User: An isoleucine at the very end of the target chain lies beside a helix rich in glutamates, marking the site for this antibody Fv. The target is a restriction endonuclease from Flavobacteriales, or possibly one domain of it.

Target sequence: MIQTIENPETVKELLESIVTHLENRGYENIKADHPDYETPTKFIQQNDESELIPDVTARRNGSKYYFEIAQKTDKKDELVSKWKLLATMAHIKNSQFKVFVPHGSMQFTRRILKQNNIDAGVVSI

Starting Fv: VH: EVQLVESGGDLVKPGGSLKLSCAASGFLVYIYEMSWVRQTPDKRLEWVATIAQVFNDTYYPDTVKGRFTISRDNAKNTLYLQMSSLKSEDTAMYYCTRKDNSPSPRRDQRVYWGQGTSVTVSS VL: NIMMTQSPSSLAVSAGEKVTMNCKSSQSLFNKRRGKYSLAWYQQKPGQSPKLLIYWGSRRASGVPDRFTGSGSGTDFTLTISSVQTEDLAVYYCHQSLSPSNITFGGGTKLEIK

In silico complex, binder last:
Amino acid sequence: MIQTIENPETVKELLESIVTHLENRGYENIKADHPDYETPTKFIQQNDESELIPDVTARRNGSKYYFEIAQKTDKKDELVSKWKLLATMAHIKNSQFKVFVPHGSMQFTRRILKQNNIDAGVVSI
Amino acid sequence: EVQLVESGGDLVKPGGSLKLSCAASGFLVYIYEMSWVRQTPDKRLEWVATIAQVFNDTYYPDTVKGRFTISRDNAKNTLYLQMSSLKSEDTAMYYCTRKDNSPSPRRDQRVYWGQGTSVTVSS
Amino acid sequence: NIMMTQSPSSLAVSAGEKVTMNCKSSQSLFNKRRGKYSLAWYQQKPGQSPKLLIYWGSRRASGVPDRFTGSGSGTDFTLTISSVQTEDLAVYYCHQSLSPSNITFGGGTKLEIK
Repeated sequence: MIQTIENPETVKELLESIVTHLENRGYENIKADHPDYETPTKFIQQNDESELIPDVTARRNGSKYYFEIAQKTDKKDELVSKWKLLATMAHIKNSQFKVFVPHGSMQFTRRILKQNNIDAGVVSI
Repeated sequence: EVQLVESGGDLVKPGGSLKLSCAASGFLVYIYEMSWVRQTPDKRLEWVATIAQVFNDTYYPDTVKGRFTISRDNAKNTLYLQMSSLKSEDTAMYYCTRKDNSPSPRRDQRVYWGQGTSVTVSS
Repeated sequence: NIMMTQSPSSLAVSAGEKVTMNCKSSQSLFNKRRGKYSLAWYQQKPGQSPKLLIYWGSRRASGVPDRFTGSGSGTDFTLTISSVQTEDLAVYYCHQSLSPSNITFGGGTKLEIK
């Protein structure tokens, strides 16, 4: 049986694996939205004061990078707002916003990125 | 329950090729670091390939680099080792392994091994 | 490449005796990012796959009896079995995984029970 990304425990395991991978590739100051890691810098939405927390942030060669796991969701407007913000922050910092795309989520992810003109690296996993 | 089942071991001649499979159940292979480790007839253990979690980065010792390729098929949840230009010193029992590299001090580190598949390279 | 040297290559003891075996690496196994030694010990009983006993130099894996103790630092590590049982007949391997591109095993120590 293939576990879907909607399973919270699978998301935690994937975050741990992403952090380990980034460590092995020389990233520093790695933060993740996961209980065993320092939480990434939060962003506050003006319309309802809700918090936007990147899935993972890290630094390499002085630049701050933003990473997200693509998860299918009915809350597309919230996802689009989050990814637009992260892509904009990466651009301002002369770095990259990257999205990790689990099996079965590529079509959803490409649609979101294309329809909303979001500049992100796409990494199939 | 985590299980790893290797298959595809055979008798081959020097210079030949062989593809090993490792069927995984109980977890998603792309989330974890997966490796092949072989045990030669003299009982020495040798690491032969690793594929990184999340990305498709691969790593090999010099003894097999350029001859062996590790890969995975996430839809089939299966790890592979493509071996080519086989030599007699490649004769071994081949194990696939899953390593848990959790940074959490509260989680146990675990390493899972399959039962192995036997490869013999001889004339 | 990090060389791993184990000693002795084999030994035989009576049940209930204390056993010590050693593993030496050609360079420090300290992983600065984790603050831990990337040194493990594996047990392989006849006809079985290797089984993790000790990781991070000294931490017992789940289900491993407390008679197994890992110790050491830097380049010198020791596995001790405080009171050997008959089921401990196995080959014991040390293993380093300091980086994903550099993974090596020691040559093993064969433990026999008289």

How should I read the results?

Advisor: All structures and binding effects here come from computation and would take experiments to confirm. Binder residues carry a VH or VL label, and the rest belong to the target. Numbering runs sequentially along each chain. Each candidate is compared with the parent sequence, meaning the best design so far.

User: What does VH Ile31Leu do in CDR-H1?

Advisor: Predicted affinity is higher, so this becomes the parent sequence. The starting Fv has no reliable placement on the target, whereas this candidate docks with VH Leu31 against Glu13. Leucine branches farther from the backbone than isoleucine, which may fit better against the helix.

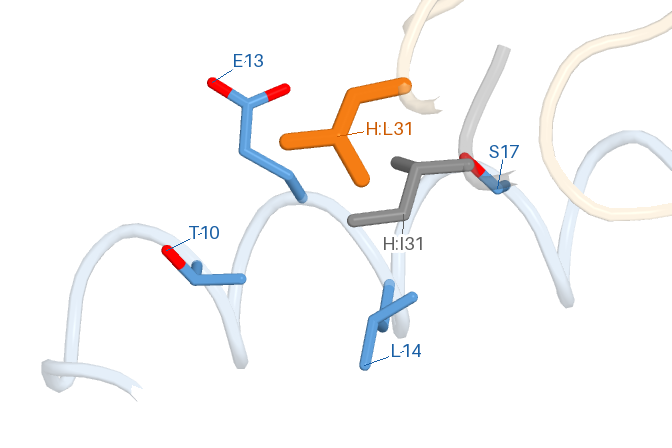
VH Ile31Leu, with the old side chain gray, the new one orange, and target Thr10, Glu13, Leu14 and Ser17 blue. In every panel, a dashed line is a polar contact in that particular model; the text follows the consensus of the predictions, so the two can differ.

User: And VH Ser104Asn in CDR-H3?

Advisor: Predicted affinity is about the same, and the swap is not kept. Serine rests against Asp36 while the larger asparagine only grazes it, so a snug contact there seems to matter little.

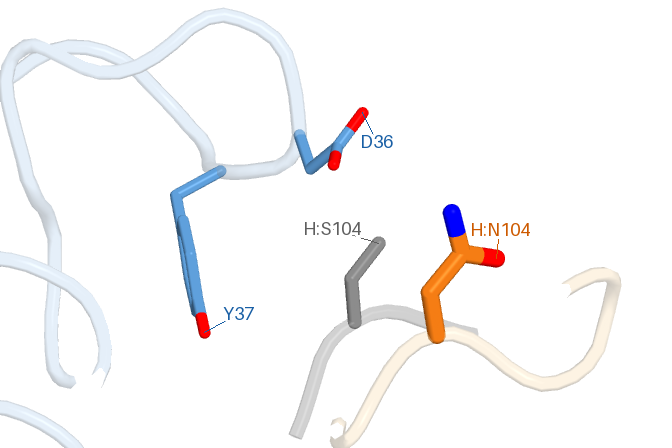
VH Ser104Asn with target Asp36 and Tyr37.

User: What about VH Tyr32Ile/Phe55Leu, in CDR-H1 and CDR-H2?

Advisor: Predicted affinity is far lower, with no dependable binding arrangement. In the parent sequence, VH Tyr32 only brushes Glu13, while VH Phe55 sits in a largely hydrophobic patch of Ile18, His21, Phe100 and Ile125. Two aromatic rings go at once, so neither loss can be blamed alone.

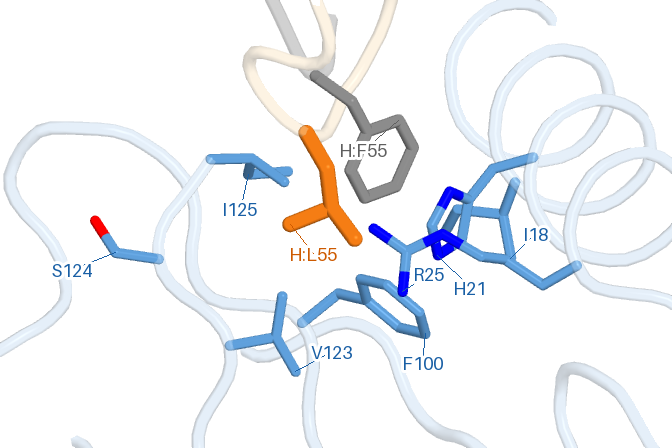
VH Phe55Leu with target Ile18, His21, Phe100 and Ile125.

User: How does VH Tyr32Pro fare alone?

Advisor: It gives much lower predicted affinity, and the Fv again lacks a reliable placement. Tyrosine's faint contact with Glu13 hardly explains that. Its ring may support the shape of CDR-H1, while proline also restricts the backbone.

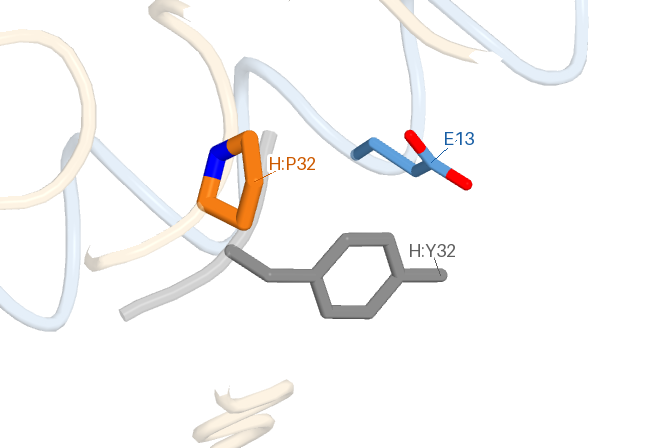
VH Tyr32Pro with target Glu13.

User: And VH Tyr32Val/Phe55Pro?

Advisor: Here too predicted affinity is far lower, and no convincing complex emerges. Valine may not replace the ring in CDR-H1, and proline may distort CDR-H2 or leave the patch around Ile18 and His21 uncovered. Their effects cannot be separated.

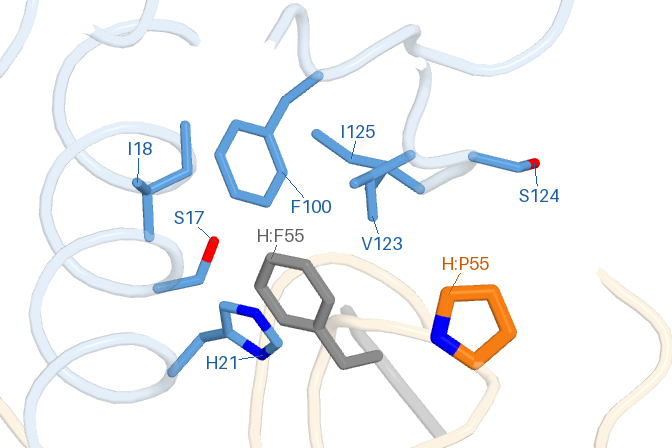
VH Phe55Pro with target Ile18, His21, Phe100 and Ile125.

User: What happens with VL Arg33Val/Pro100Glu, in CDR-L1 and CDR-L3?

Advisor: The pair lowers predicted affinity. VL Arg33 lies against Glu23 and hydrogen-bonds to its backbone, whereas valine's short nonpolar side chain scarcely reaches it. VL Glu100 keeps proline's contact with Asn24 and adds a hydrogen bond. That gain may not offset losing arginine's bond or proline's rigidity.

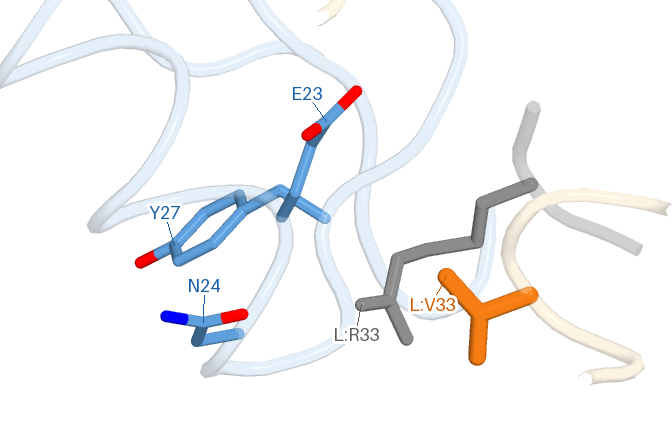
VL Arg33Val with target Glu23, Asn24 and Tyr27.

User: What about the neighbor, VL Arg34Lys?

Advisor: Predicted affinity is essentially unchanged. Arginine forms a salt bridge with Glu23, and lysine, despite the same charge, holds no lasting target contact. The bridge therefore appears dispensable, though the parent sequence stays as it is.

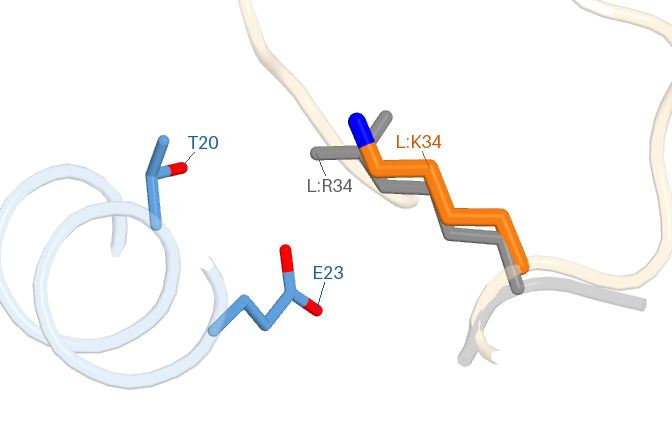
VL Arg34Lys with target Thr20 and Glu23.

User: And VH Pro103Tyr in CDR-H3?

Advisor: There is no clear change in predicted affinity. Proline leans on Tyr37, while the new tyrosine finds no steady partner. Elsewhere VH Leu31 gains contact with Leu14, which might compensate.

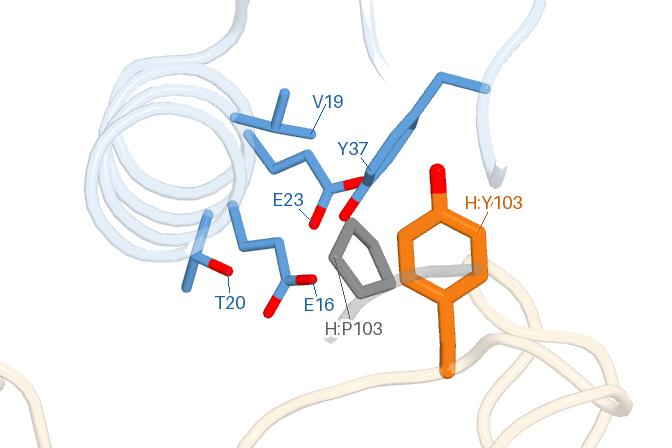
VH Pro103Tyr with target Glu16, Thr20, Glu23 and Tyr37.

User: How about VH Tyr30Arg/Ser102Tyr, in CDR-H1 and CDR-H3?

Advisor: Predicted affinity is lower. VH Tyr30 covers Ile125, but arginine merely brushes Leu14, and its charge may suit these nonpolar residues poorly. VH Tyr102 presses against Glu16 and Tyr37 where serine only grazes Glu16, yet VH Pro103 loses Tyr37 and VH Ser104 loses its packing against Asp36. Either swap could be responsible.

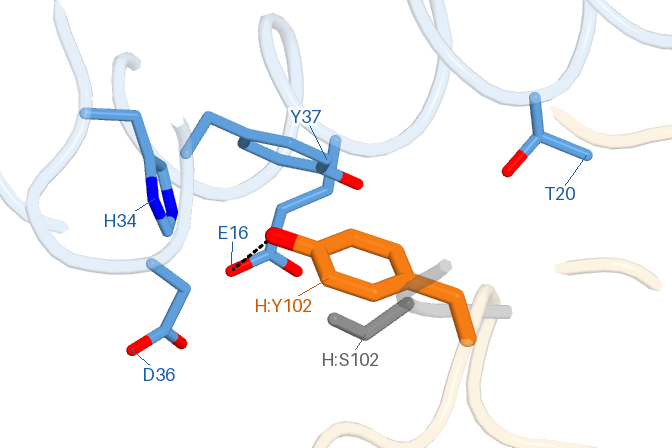
VH Ser102Tyr with target Glu16, Asp36 and Tyr37.

User: What does VH Tyr32Phe/Pro103Leu do?

Advisor: It leaves predicted affinity about level. Phenylalanine sits more closely against Glu13 than tyrosine does, while leucine trades proline's packing against Tyr37 for light touches on Glu23 and Tyr37. VH Leu31 also gains Thr10 and Leu14. Alongside the isoleucine, proline and valine candidates, this suggests that the ring at VH position 32 matters more than the hydroxyl.

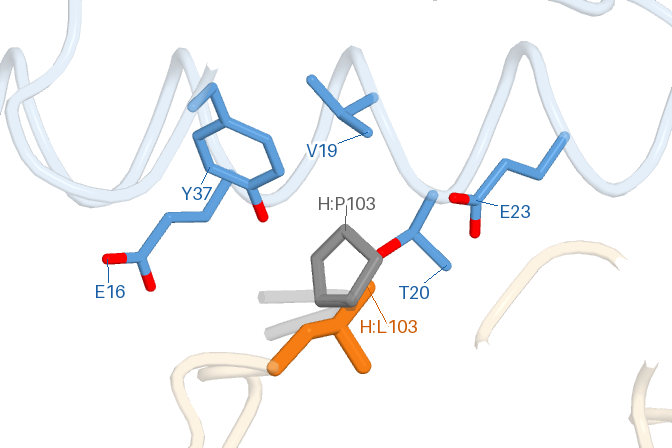
VH Pro103Leu with target Glu16, Glu23 and Tyr37.

User: And VH Arg106Asn, farther along CDR-H3?

Advisor: Predicted affinity hardly moves. Arginine only skims Asp36, so probably little is lost when asparagine makes no stable contact. A new contact between VH Leu28 and Met1 brings no evident net benefit.

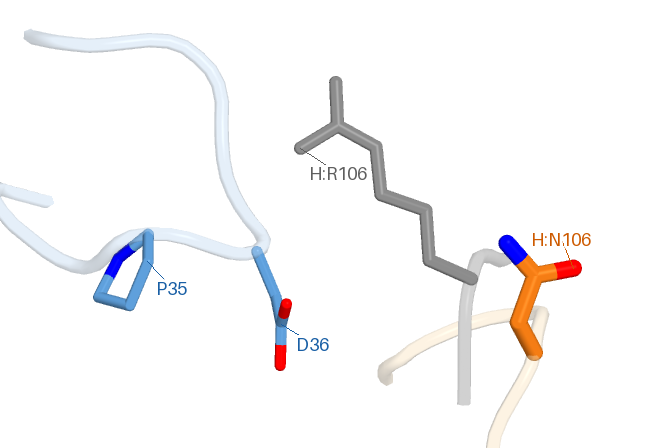
VH Arg106Asn with target Pro35 and Asp36.

User: What about VH Ser102Tyr/VL Arg34Tyr?

Advisor: Predicted affinity is similar to that of the parent sequence. VH Tyr102 replaces serine's glancing contact at Glu16 with packing against Asp36 and Tyr37, plus a hydrogen bond to the Asp36 backbone. VL Tyr34 exchanges the Glu23 salt bridge for a hydrogen bond. Tolerance of VH Tyr102 here points toward VH Tyr30Arg as the earlier liability, without isolating it.

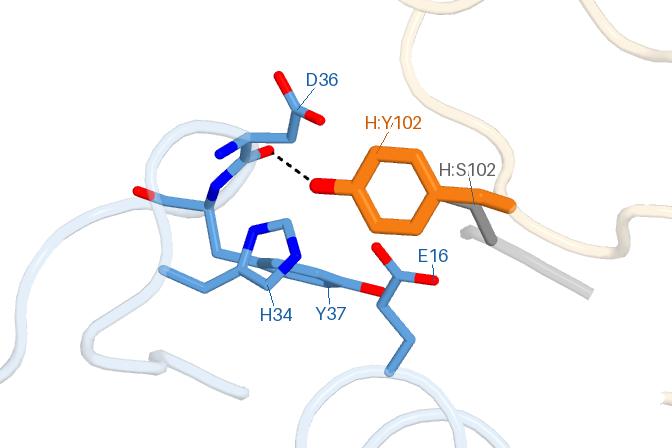
VH Ser102Tyr with target Glu16, His34, Asp36 and Tyr37.

User: How does VH Ser104Ile fare?

Advisor: It makes no real difference to predicted affinity. Isoleucine keeps serine's contact with Asp36 and also reaches Tyr37, but extra nonpolar surface against this target loop seems to earn little.

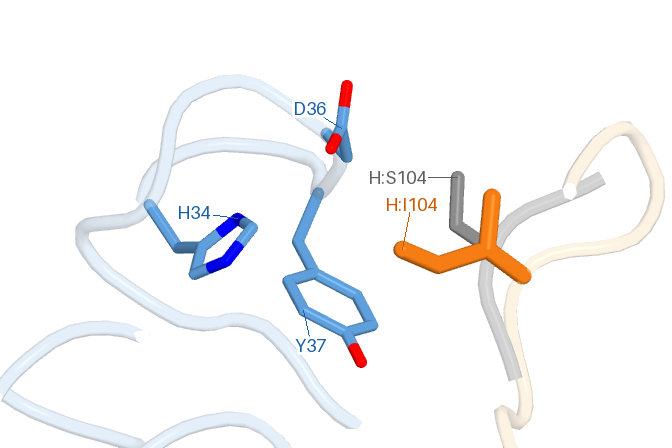
VH Ser104Ile with target His34, Asp36 and Tyr37.

User: And VH Arg106Gln/VL Arg34Lys?

Advisor: Predicted affinity holds steady. Glutamine drops the faint Asp36 contact, lysine reduces the Glu23 salt bridge to a light touch, and VH Leu31 picks up Leu14. Again, neither arginine looks essential. The parent sequence still carries only VH Ile31Leu.

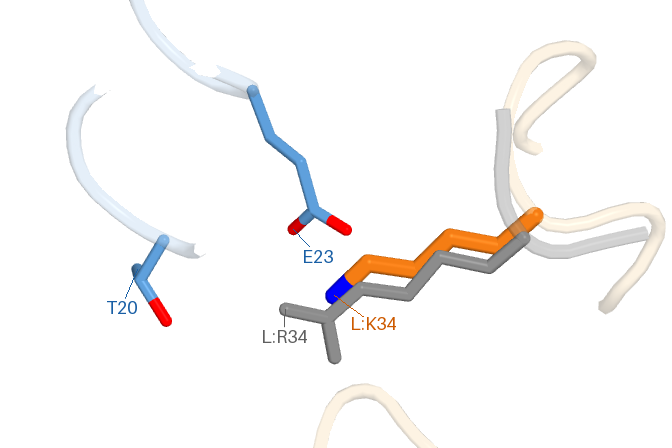
VL Arg34Lys with target Thr20 and Glu23.

User: What does VH Val54Leu do in CDR-H2?

Advisor: Predicted affinity is far higher, making this the new parent sequence. Valine contacts Leu14, Ser17 and Ile125, whereas leucine meets Ser17, Ile18 and Ile125, and the Fv shifts on the target. VH Leu31 gains Leu14 and hydrogen-bonds through its backbone to Ser17. VH Phe55 leaves Ile18 and Phe100 and gains Val123, while VH Gln53 loses Ser17. The longer side chain plausibly fills the hydrophobic patch better and reseats the neighboring loop.

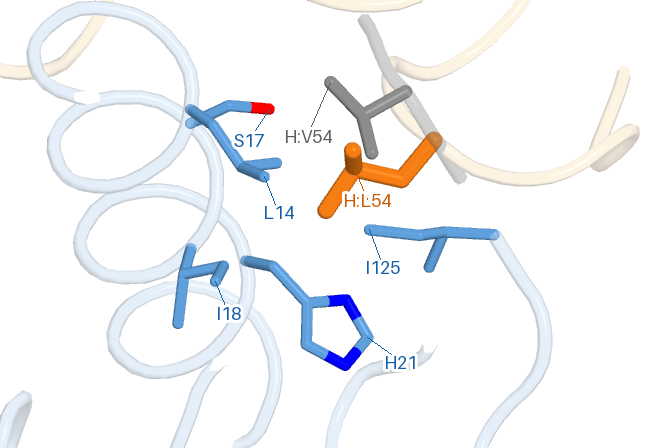
VH Val54Leu with target Leu14, Ser17, Ile18, His21 and Ile125.

User: What about VH Phe55Leu/Gln109Val, in CDR-H2 and CDR-H3?

Advisor: This candidate has higher predicted affinity, and both swaps are kept. Phenylalanine contacts His21, Val123 and Ile125, while leucine retains only His21. Neither residue at VH position 109 steadily touches the target. VH Gln53 gains Thr20 and VH Leu54 gains His21. Meanwhile, VH Ser104 loses a hydrogen bond to the Asp36 backbone, VH Arg106 its contact with Asp36, and VH Arg107 a hydrogen bond to Tyr37.

These contacts do not clearly explain the gain, and neither swap earns sole credit. The result does cast suspicion on VH Tyr32Ile in the earlier pairing with VH Phe55Leu, although the parent sequence differs.

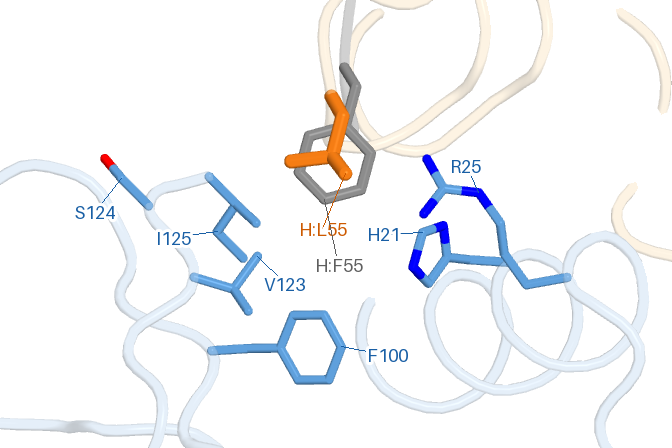
VH Phe55Leu with target His21, Arg25, Val123 and Ile125.

User: Which design comes out best, and what does this target want?

Advisor: The best is VH Ile31Leu/Val54Leu/Phe55Leu/Gln109Val with VL unchanged. Its predicted affinity is far higher than at the start, and its interface is modelled with confidence.

Final Fv: VH: EVQLVESGGDLVKPGGSLKLSCAASGFLVYLYEMSWVRQTPDKRLEWVATIAQLLNDTYYPDTVKGRFTISRDNAKNTLYLQMSSLKSEDTAMYYCTRKDNSPSPRRDVRVYWGQGTSVTVSS VL: NIMMTQSPSSLAVSAGEKVTMNCKSSQSLFNKRRGKYSLAWYQQKPGQSPKLLIYWGSRRASGVPDRFTGSGSGTDFTLTISSVQTEDLAVYYCHQSLSPSNITFGGGTKLEIK

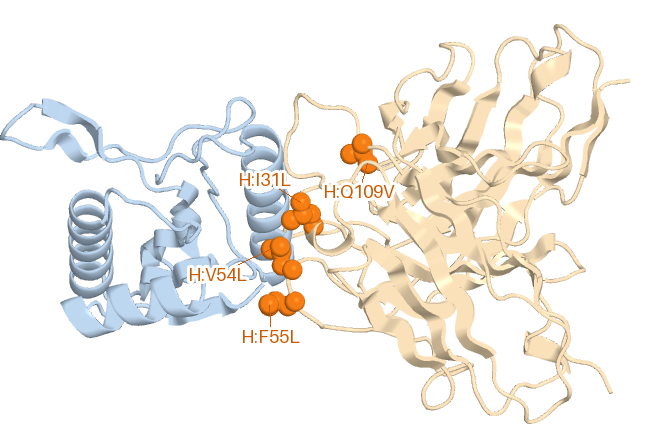
The whole final complex, with the target pale blue, the binder pale orange and side chains that differ from the start as orange spheres.

The predictions favor leucine at VH positions 31 and 54, the first against Glu13, Leu14 and Ser17, and the second against Ser17, Ile18, His21 and Ile125. Beside them, VH Leu55 covers His21 and is favored together with VH Val109. They also favor an aromatic ring at VH position 32 and, less certainly, keeping VH Tyr30 on Ile125 and VL Arg33 at the Glu23 backbone.

Polar contacts surround this core. VH Asp57 pairs with Arg25, VH Arg107 pairs with Glu16, and VH Asn101 hydrogen-bonds to Thr20, though no swap tests these three.

Added bulk near Asp36 and Tyr37 brings no predicted gain, and the VL Arg34 salt bridge appears optional. The clearest thing to avoid is proline at VH position 32. Isoleucine or valine there, VH Pro55, VH Arg30 and VL Val33/Glu100 are also disfavored, but only on the evidence of paired swaps.